The target is a bacterial DUF1287 domain-containing protein.

Target sequence: MCGTASLTRQLQAQPILNMQPGDVLIRGGFPGHAVIVMDMAENAAGEKIYLLAQSYMPAQDIHILNNPNNKTMSPWYVLNNQDDIQTPEYFFTKEQLKTW

Starting nanobody, numbered sequentially along its chain: QVQLQESGGGLVQAGGSLRLSCAASGTILSEVPTGWYRQAPGKERELVASILSGGDAFYADSVKGRFTISRDNAKNTVYLQMNSLKPEDTAVYYCAVIIISPGGRYGARYYWGQGTQVTVSS

Computed backbone of the complex, before any changes:
Amino acid sequence: MCGTASLTRQLQAQPILNMQPGDVLIRGGFPGHAVIVMDMAENAAGEKIYLLAQSYMPAQDIHILNNPNNKTMSPWYVLNNQDDIQTPEYFFTKEQLKTW
Amino acid sequence: QVQLQESGGGLVQAGGSLRLSCAASGTILSEVPTGWYRQAPGKERELVASILSGGDAFYADSVKGRFTISRDNAKNTVYLQMNSLKPEDTAVYYCAVIIISPGGRYGARYYWGQGTQVTVSS
Repeated sequence: MCGTASLTRQLQAQPILNMQPGDVLIRGGFPGHAVIVMDMAENAAGEKIYLLAQSYMPAQDIHILNNPNNKTMSPWYVLNNQDDIQTPEYFFTKEQLKTW
Repeated sequence: QVQLQESGGGLVQAGGSLRLSCAASGTILSEVPTGWYRQAPGKERELVASILSGGDAFYADSVKGRFTISRDNAKNTVYLQMNSLKPEDTAVYYCAVIIISPGGRYGARYYWGQGTQVTVSS
């Protein structure tokens, strides 16, 4: 796996409300960390939810990340432009969403 | 162990309807998110609909207004009502649940059924 600093240079900023499957949340620094937006869905009111995943090395299964801040919706996350995204090990800010 | 058994697929003409069922054992569907996914030949598996433990339903854009996910807690079964079917809906449809891994503090895992074929003819 390339370091997260290298991946950050190859990706482009994505406004958080434009999130799409395949986008990544990346925090650079030492050590860096990244997760992938897996699935997204929307209800009749226009609320969007998404799943986050990462793989451990060697990759055997995709790890869907629990949402520690919302037990009733976990592992689903609610898309919004106000809150940081808290995963079990790391948080990400809305400015850390990147697309290809 | 978690087992999911899909049924209700088949051949249908465009504009028609089908109802898929997914009976579960080894997990209680009112306690976990359940969803329908589909995979057409040459394409990646994609989410179609999800129903959360509290009963809220969410859909992919391509099926909103045409498909309805529901759950019968007494039968431990989730359904996908598919109306106004199009040839583009042709795929293998999979039921899935997402359950926290035993001993895993970080994540949850998919458990999949075997799938049921839906074919929509023009």

All structures and changes in binding described here come from computation, not experiment.

Problem: Arg109, in the binder's CDR3 loop, has no stable contact with the target. What does Arg109→Gly do?

Solution: The predicted effect is negative. Gly109 makes no stable contact either, so contacts do not explain the result. Glycine may make the loop too flexible. The starting design remains the running best.

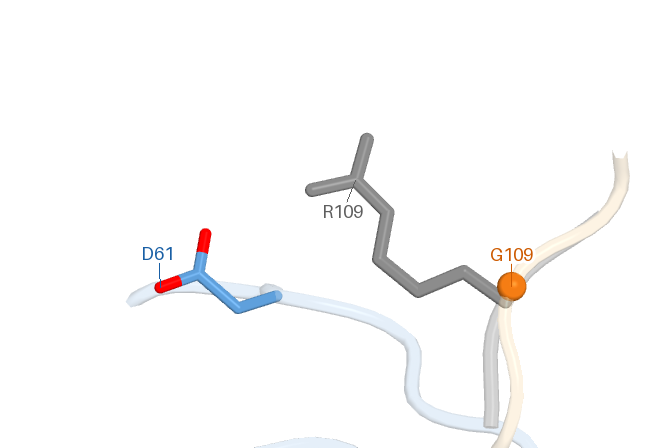
Arg109→Gly with target Asp61, showing the old side chain in gray, the new in orange and target residues in blue. These views use one predicted model apiece and draw its polar contacts as dashes; a bond that most other predictions lack is treated as absent in the text.

Problem: Tyr59 in CDR2 shares a backbone hydrogen bond with target Glu42, and Ile100 in CDR3 grazes target Asn66. How does Tyr59→Lys + Ile100→Val fare?

Solution: Predicted binding is essentially unchanged, and neither mutation is kept. Both contacts persist, though binder Leu47 leaves target Trp76. A bond between backbones needs no particular side chain, which may explain why lysine is tolerated.

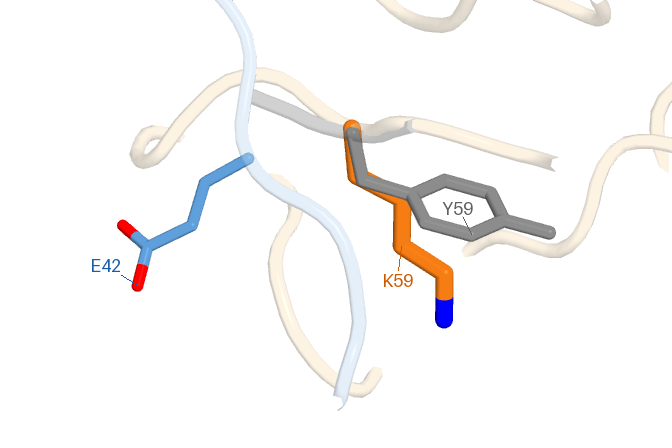
Tyr59→Lys beside target Glu42.

Problem: Phe58 in CDR2 rests against target Ala41, Glu42, Asn43 and Ile49. Tyr106 in CDR3 pairs backbones with target Asn66, lies against Pro88 and Glu89, and hydrogen-bonds to Glu89. What follows from Phe58→Arg + Tyr106→Val?

Solution: The design is predicted to bind far worse and is dropped. No reliable bound arrangement emerges. Removing two aromatic rings probably costs considerable packing, but their shares cannot be separated.

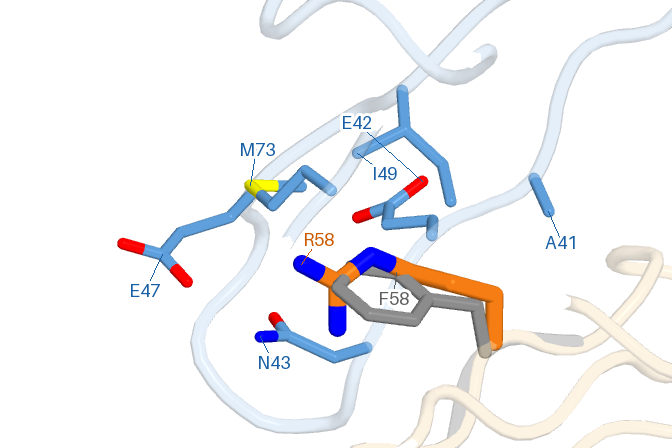
Phe58→Arg, overlaid on the earlier pose, with target Ala41, Glu42, Asn43 and Ile49.

Problem: Leu52 in CDR2 nestles against target Met73 and Trp76, while binder Tyr59 bonds to the backbone of target Glu42. What about Leu52→Ile + Tyr59→Ile?

Solution: The modelled interface deteriorates sharply, and the pair is discarded. The binder's placement becomes uncertain. Isoleucine branches close to the backbone and might fit poorly at either site.

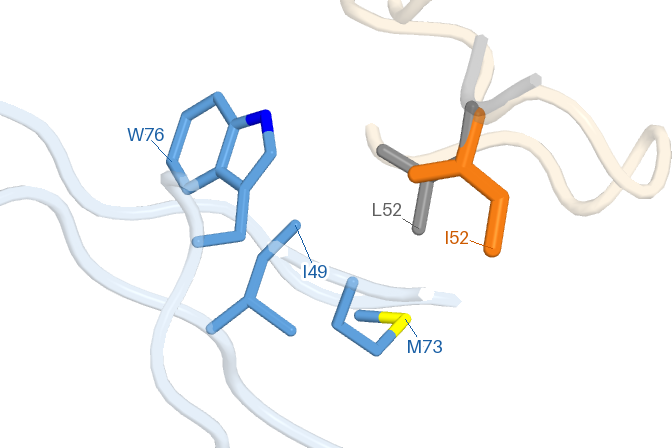
Leu52→Ile with target Ile49, Met73 and Trp76.

Problem: Pro33 in CDR1 sits against target Pro75 and Trp76. How does Pro33→Arg compare?

Solution: It underperforms in silico, so proline stays. Arg33 hydrogen-bonds to the backbone of target Lys71, Thr72 and Ser74 but gives up the ring packing. Bonds from a flexible side chain apparently do not repay the loss of a compact nonpolar fit.

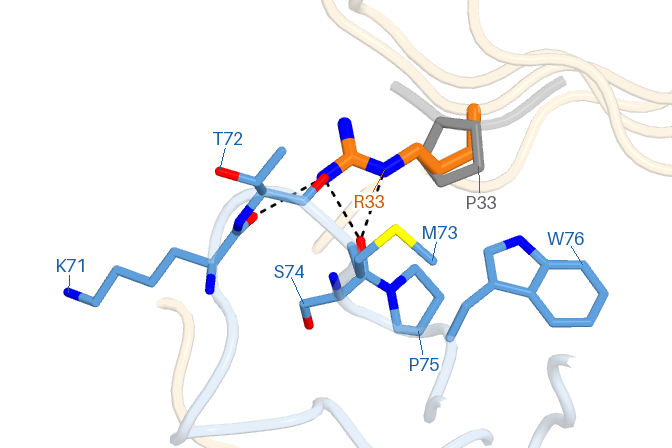
Pro33→Arg with the target stretch from Lys71 to Trp76.

Problem: In CDR2, Ser53 brushes target Thr72, and Phe58 covers target Ala41 to Asn43 and Ile49. What does Ser53→Asp + Phe58→Trp do?

Solution: The pair is computed to be strongly unfavorable and is not kept. Without a dependable bound structure, the cause is unclear: it could be the added charge, the larger ring or both.

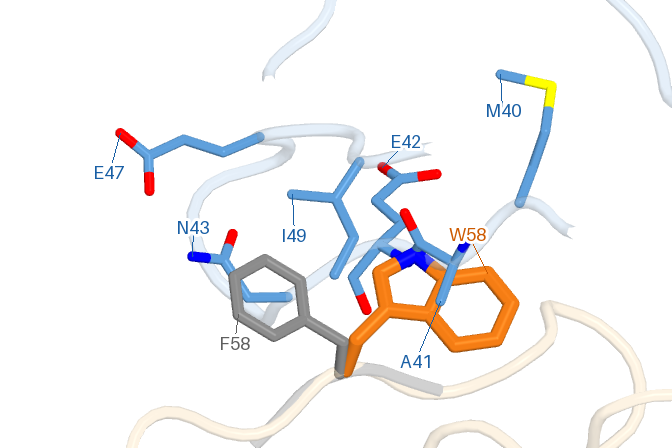
Phe58→Trp, overlaid on the earlier pose, with target Met40 to Asn43, Glu47 and Ile49.

Problem: Binder Tyr59 and CDR3 residue Ala108 form backbone hydrogen bonds with target Glu42 and Ile64, respectively. What happens with Tyr59→Pro + Ala108→Asn?

Solution: The predicted effect is strongly negative, and the running best stands. The binder cannot be placed reliably. Proline lacks a backbone NH and restricts the chain, so it may disrupt pairing with Glu42, though asparagine could also crowd its site.

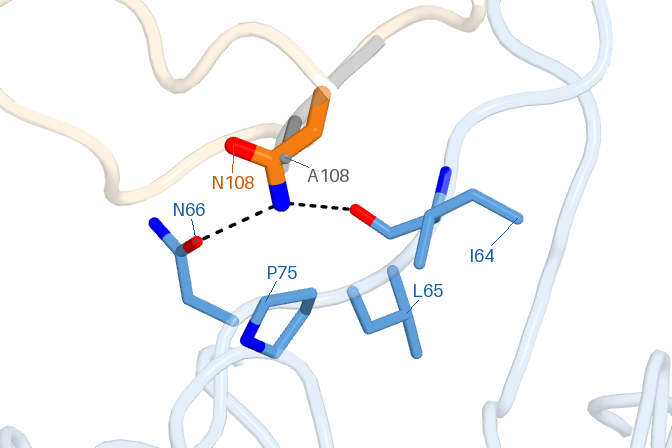
Ala108→Asn with target Ile64, Leu65, Asn66 and Pro75.

Problem: Gly107 in CDR3 only skims target Ile64 and Asn66. What is the effect of Gly107→Tyr?

Solution: The design is predicted to bind better and becomes the running best. Tyr107 settles against target His63 and Leu65. Binder Arg105 gains a backbone hydrogen bond to target Asn66, while binder Leu47 loses contact with target Trp76. The ring probably covers surface that glycine left bare, and may also steady the loop.

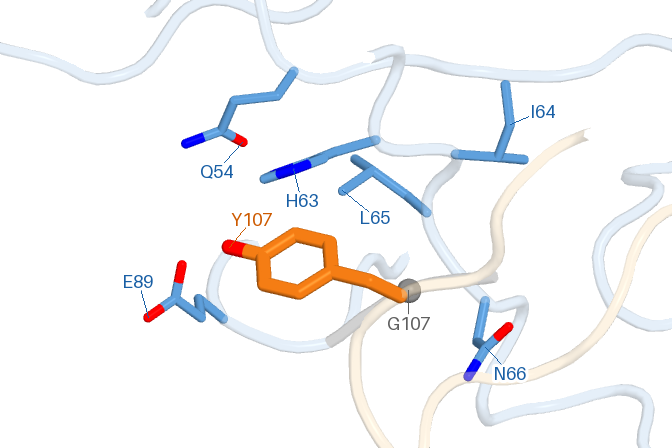
Gly107→Tyr with target Gln54, His63 to Asn66 and Glu89.

Problem: Arg105 in CDR3 now bonds through its backbone to target Asn66. How does Arg105→Tyr fare?

Solution: The predicted effect is neutral, and arginine stays. Tyr105 makes the same bond, suggesting that the main chain matters more here than the side chain.

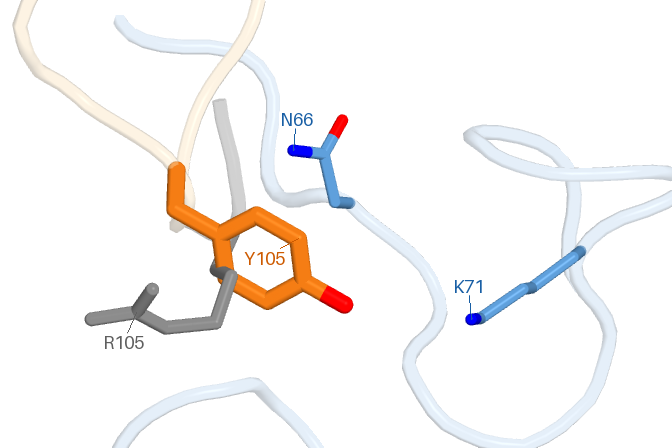
Arg105→Tyr with target Asn66 and Lys71.

Problem: Binder Phe58 lies on target Ala41 to Asn43 and Ile49, and its neighbor Tyr59 pairs backbones with target Glu42. What comes of Phe58→Leu + Tyr59→Asp?

Solution: The design underperforms severely in silico and is set aside. No trustworthy complex emerges. Leucine may cover the patch less well than a flat ring, and aspartate may repel Glu42, but neither effect is isolated.

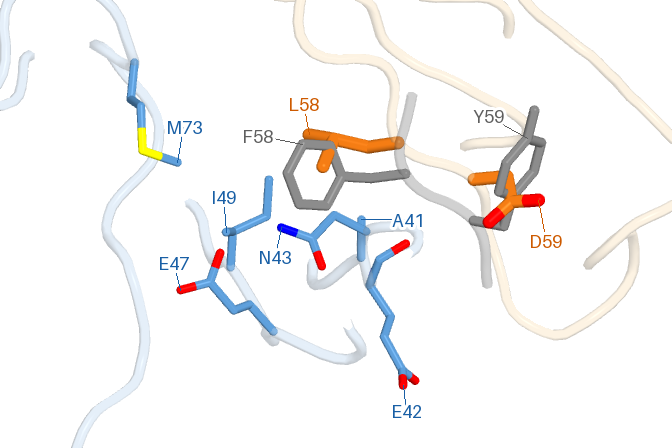
Phe58→Leu + Tyr59→Asp with target Ala41, Glu42, Asn43 and Ile49.

Problem: In CDR3, Ile98 contacts target Leu51 and Pro75, and Tyr107 contacts target His63 and Leu65. What does Ile98→Thr + Tyr107→Arg do?

Solution: The modelled interface deteriorates, so neither mutation is retained. Thr98 keeps only Pro75, and Arg107 only His63. Binder Ile100 and Ala108 gain packing against target Asn66 and Pro75, respectively, but this seems not to offset the hydrophobic contact lost with both leucines.

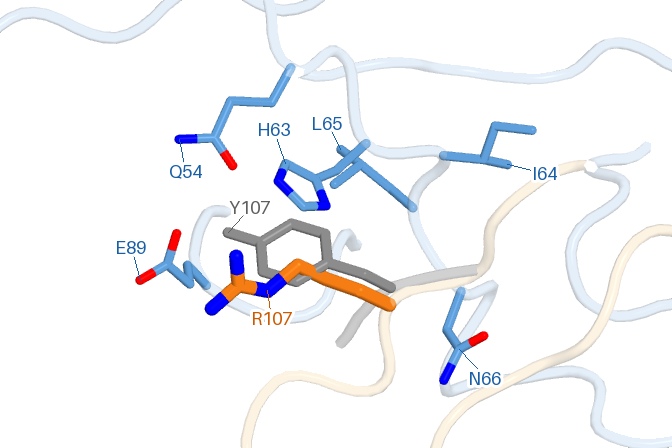
Tyr107→Arg with target Gln54, His63 to Asn66 and Glu89.

Problem: In CDR3, Gly103 has no lasting target contact, and Ala108 pairs backbones with target Ile64. How does Gly103→Ser + Ala108→Ser compare?

Solution: It outperforms the running best in silico, and both mutations carry forward. Ser108 keeps the backbone bond and adds a hydrogen bond to target Asn66. Binder Tyr107 now leans on target Gln54 and hydrogen-bonds to it and to target Glu89. Ser103 still has no lasting contact, so the small hydroxyl at 108 is the likelier explanation, though it is not tested alone.

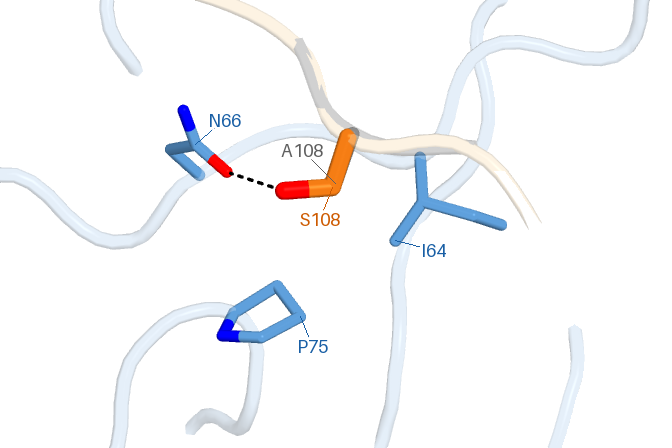
Ala108→Ser with target Ile64, Asn66 and Pro75.

Problem: Ala57 in CDR2 lightly touches target Asn43, and binder Ser108 bonds to target Ile64 and Asn66. What follows from Ala57→Thr + Ser108→Ala?

Solution: The design is predicted to bind worse and is dropped. Thr57 remains a marginal contact, while Ala108 keeps only the Ile64 bond. Binder Tyr106 loses packing against target Glu89, and binder Tyr107 loses a backbone bond to Asn66, although binder Leu47 regains target Trp76. This fits a role for Ser108 in organizing the loop, without excluding a cost from threonine.

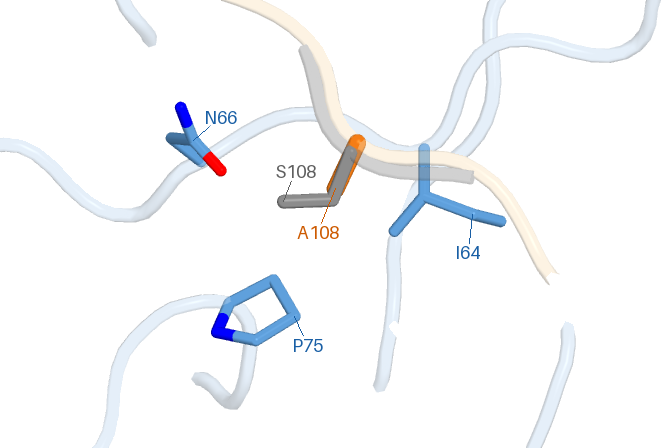
Ser108→Ala with target Ile64, Asn66 and Pro75.

Problem: In the running best, Arg109 forms a salt bridge with target Asp61 and a hydrogen bond with target His63. Its CDR3 neighbor Tyr110 hydrogen-bonds to target Asp39 and rests on target Ile64. What about Arg109→Asp + Tyr110→Gln?

Solution: The pair is computed to be highly unfavorable and is discarded. The bound arrangement is no longer well defined. Charge reversal near Asp61 and loss of the aromatic ring are both plausible causes.

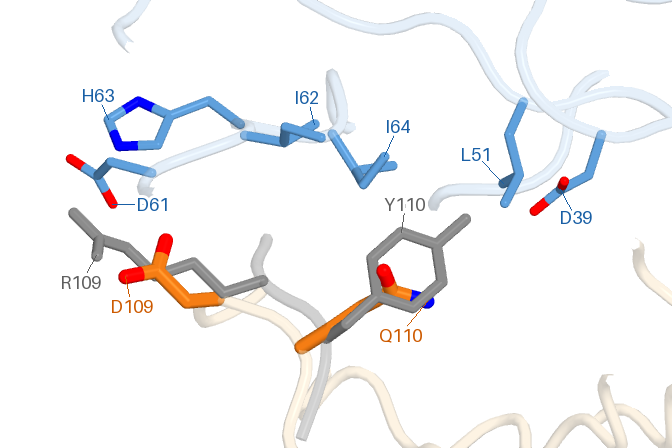
Arg109→Asp + Tyr110→Gln, overlaid on the earlier pose, with target Asp39, Leu51 and Asp61 to Ile64.

Problem: Binder Phe58 covers target Ala41 to Asn43 and Ile49, while binder Tyr110 engages target Asp39 and Ile64. What does Phe58→Trp + Tyr110→Ile do?

Solution: The predicted effect is negative, leaving the running best in place. Trp58 keeps the old contacts and also reaches target Glu47, Lys48 and Met73, and binder Leu47 regains target Trp76. Ile110 still touches Ile64 but cannot bond to Asp39 through its side chain. That loss may outweigh the wider packing, or tryptophan may itself fit less well.

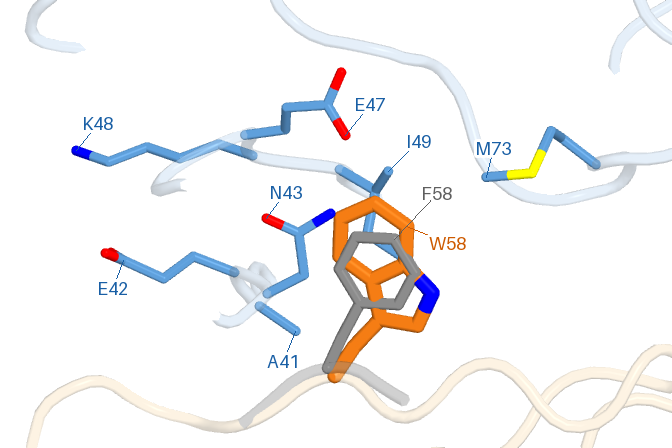
Phe58→Trp with target Ala41 to Asn43, Glu47 to Ile49 and Met73.

Problem: In CDR3, Ile100 grazes target Asn66, and Arg105 bonds to the same residue through its backbone. How does Ile100→Asp + Arg105→Gly fare?

Solution: The modelled interface improves, giving a new running best. Asp100 hydrogen-bonds to Asn66, and Gly105 preserves the backbone bond. A carboxylate probably suits the asparagine amide better than isoleucine or valine does, though glycine may also help the loop settle.

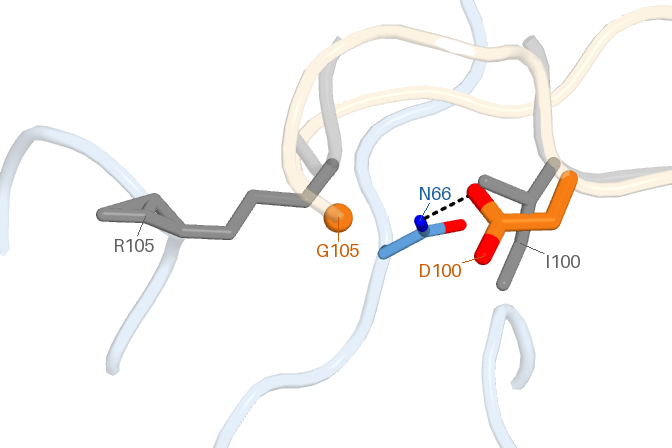
Ile100→Asp + Arg105→Gly with target Asn66.

This last design is the best overall and is predicted to bind far better than the start, with a confidently modelled interface. It carries Ile100→Asp + Gly103→Ser + Arg105→Gly + Gly107→Tyr + Ala108→Ser.

Final sequence: QVQLQESGGGLVQAGGSLRLSCAASGTILSEVPTGWYRQAPGKERELVASILSGGDAFYADSVKGRFTISRDNAKNTVYLQMNSLKPEDTAVYYCAVIIDSPSGGYYSRYYWGQGTQVTVSS

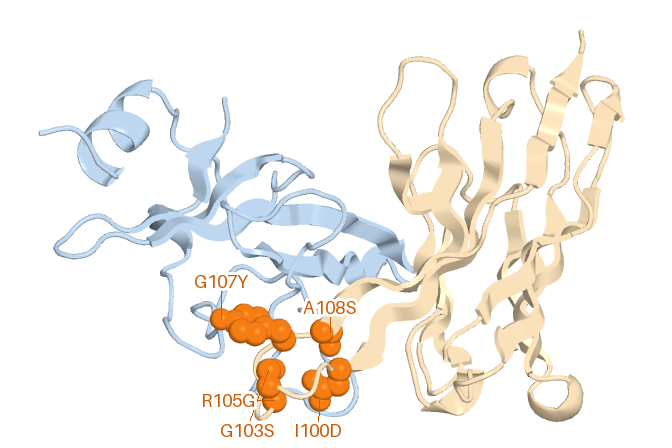
The final complex, with the target in pale blue, the binder in pale orange and side chains that differ from the start as orange spheres.

The predictions favor a binder whose CDR3 backbone pairs with target Ile64 and Asn66, supported by well-matched side chains. Tyrosine at 107, the only gain traced to a single mutation, covers target His63 and Leu65 and can bond to Gln54 and Glu89. Small polar residues, Asp100 and Ser108, supply partners for target Asn66, while binder position 105 accepts very different residues.

They also favor keeping the binder's existing packing: compact Pro33 and Leu52 around target Trp76, hydrophobic Ile98 on target Pro75, Phe58 on the target patch around Ile49, and Tyr106 on target Pro88 and Glu89. Binder Tyr110 and framework Tyr37 both hydrogen-bond to target Asp39, and framework Lys64 forms a salt bridge with target Glu42, although the framework positions are untested.

On the binder, the predictions argue most directly against arginine at 33 and glycine at 109. Evidence from paired mutations is less certain, but cautions against replacing the rings at 58, 106, 107 and 110, making 98 polar, reversing the charge at 109, or putting proline, isoleucine or aspartate at 59.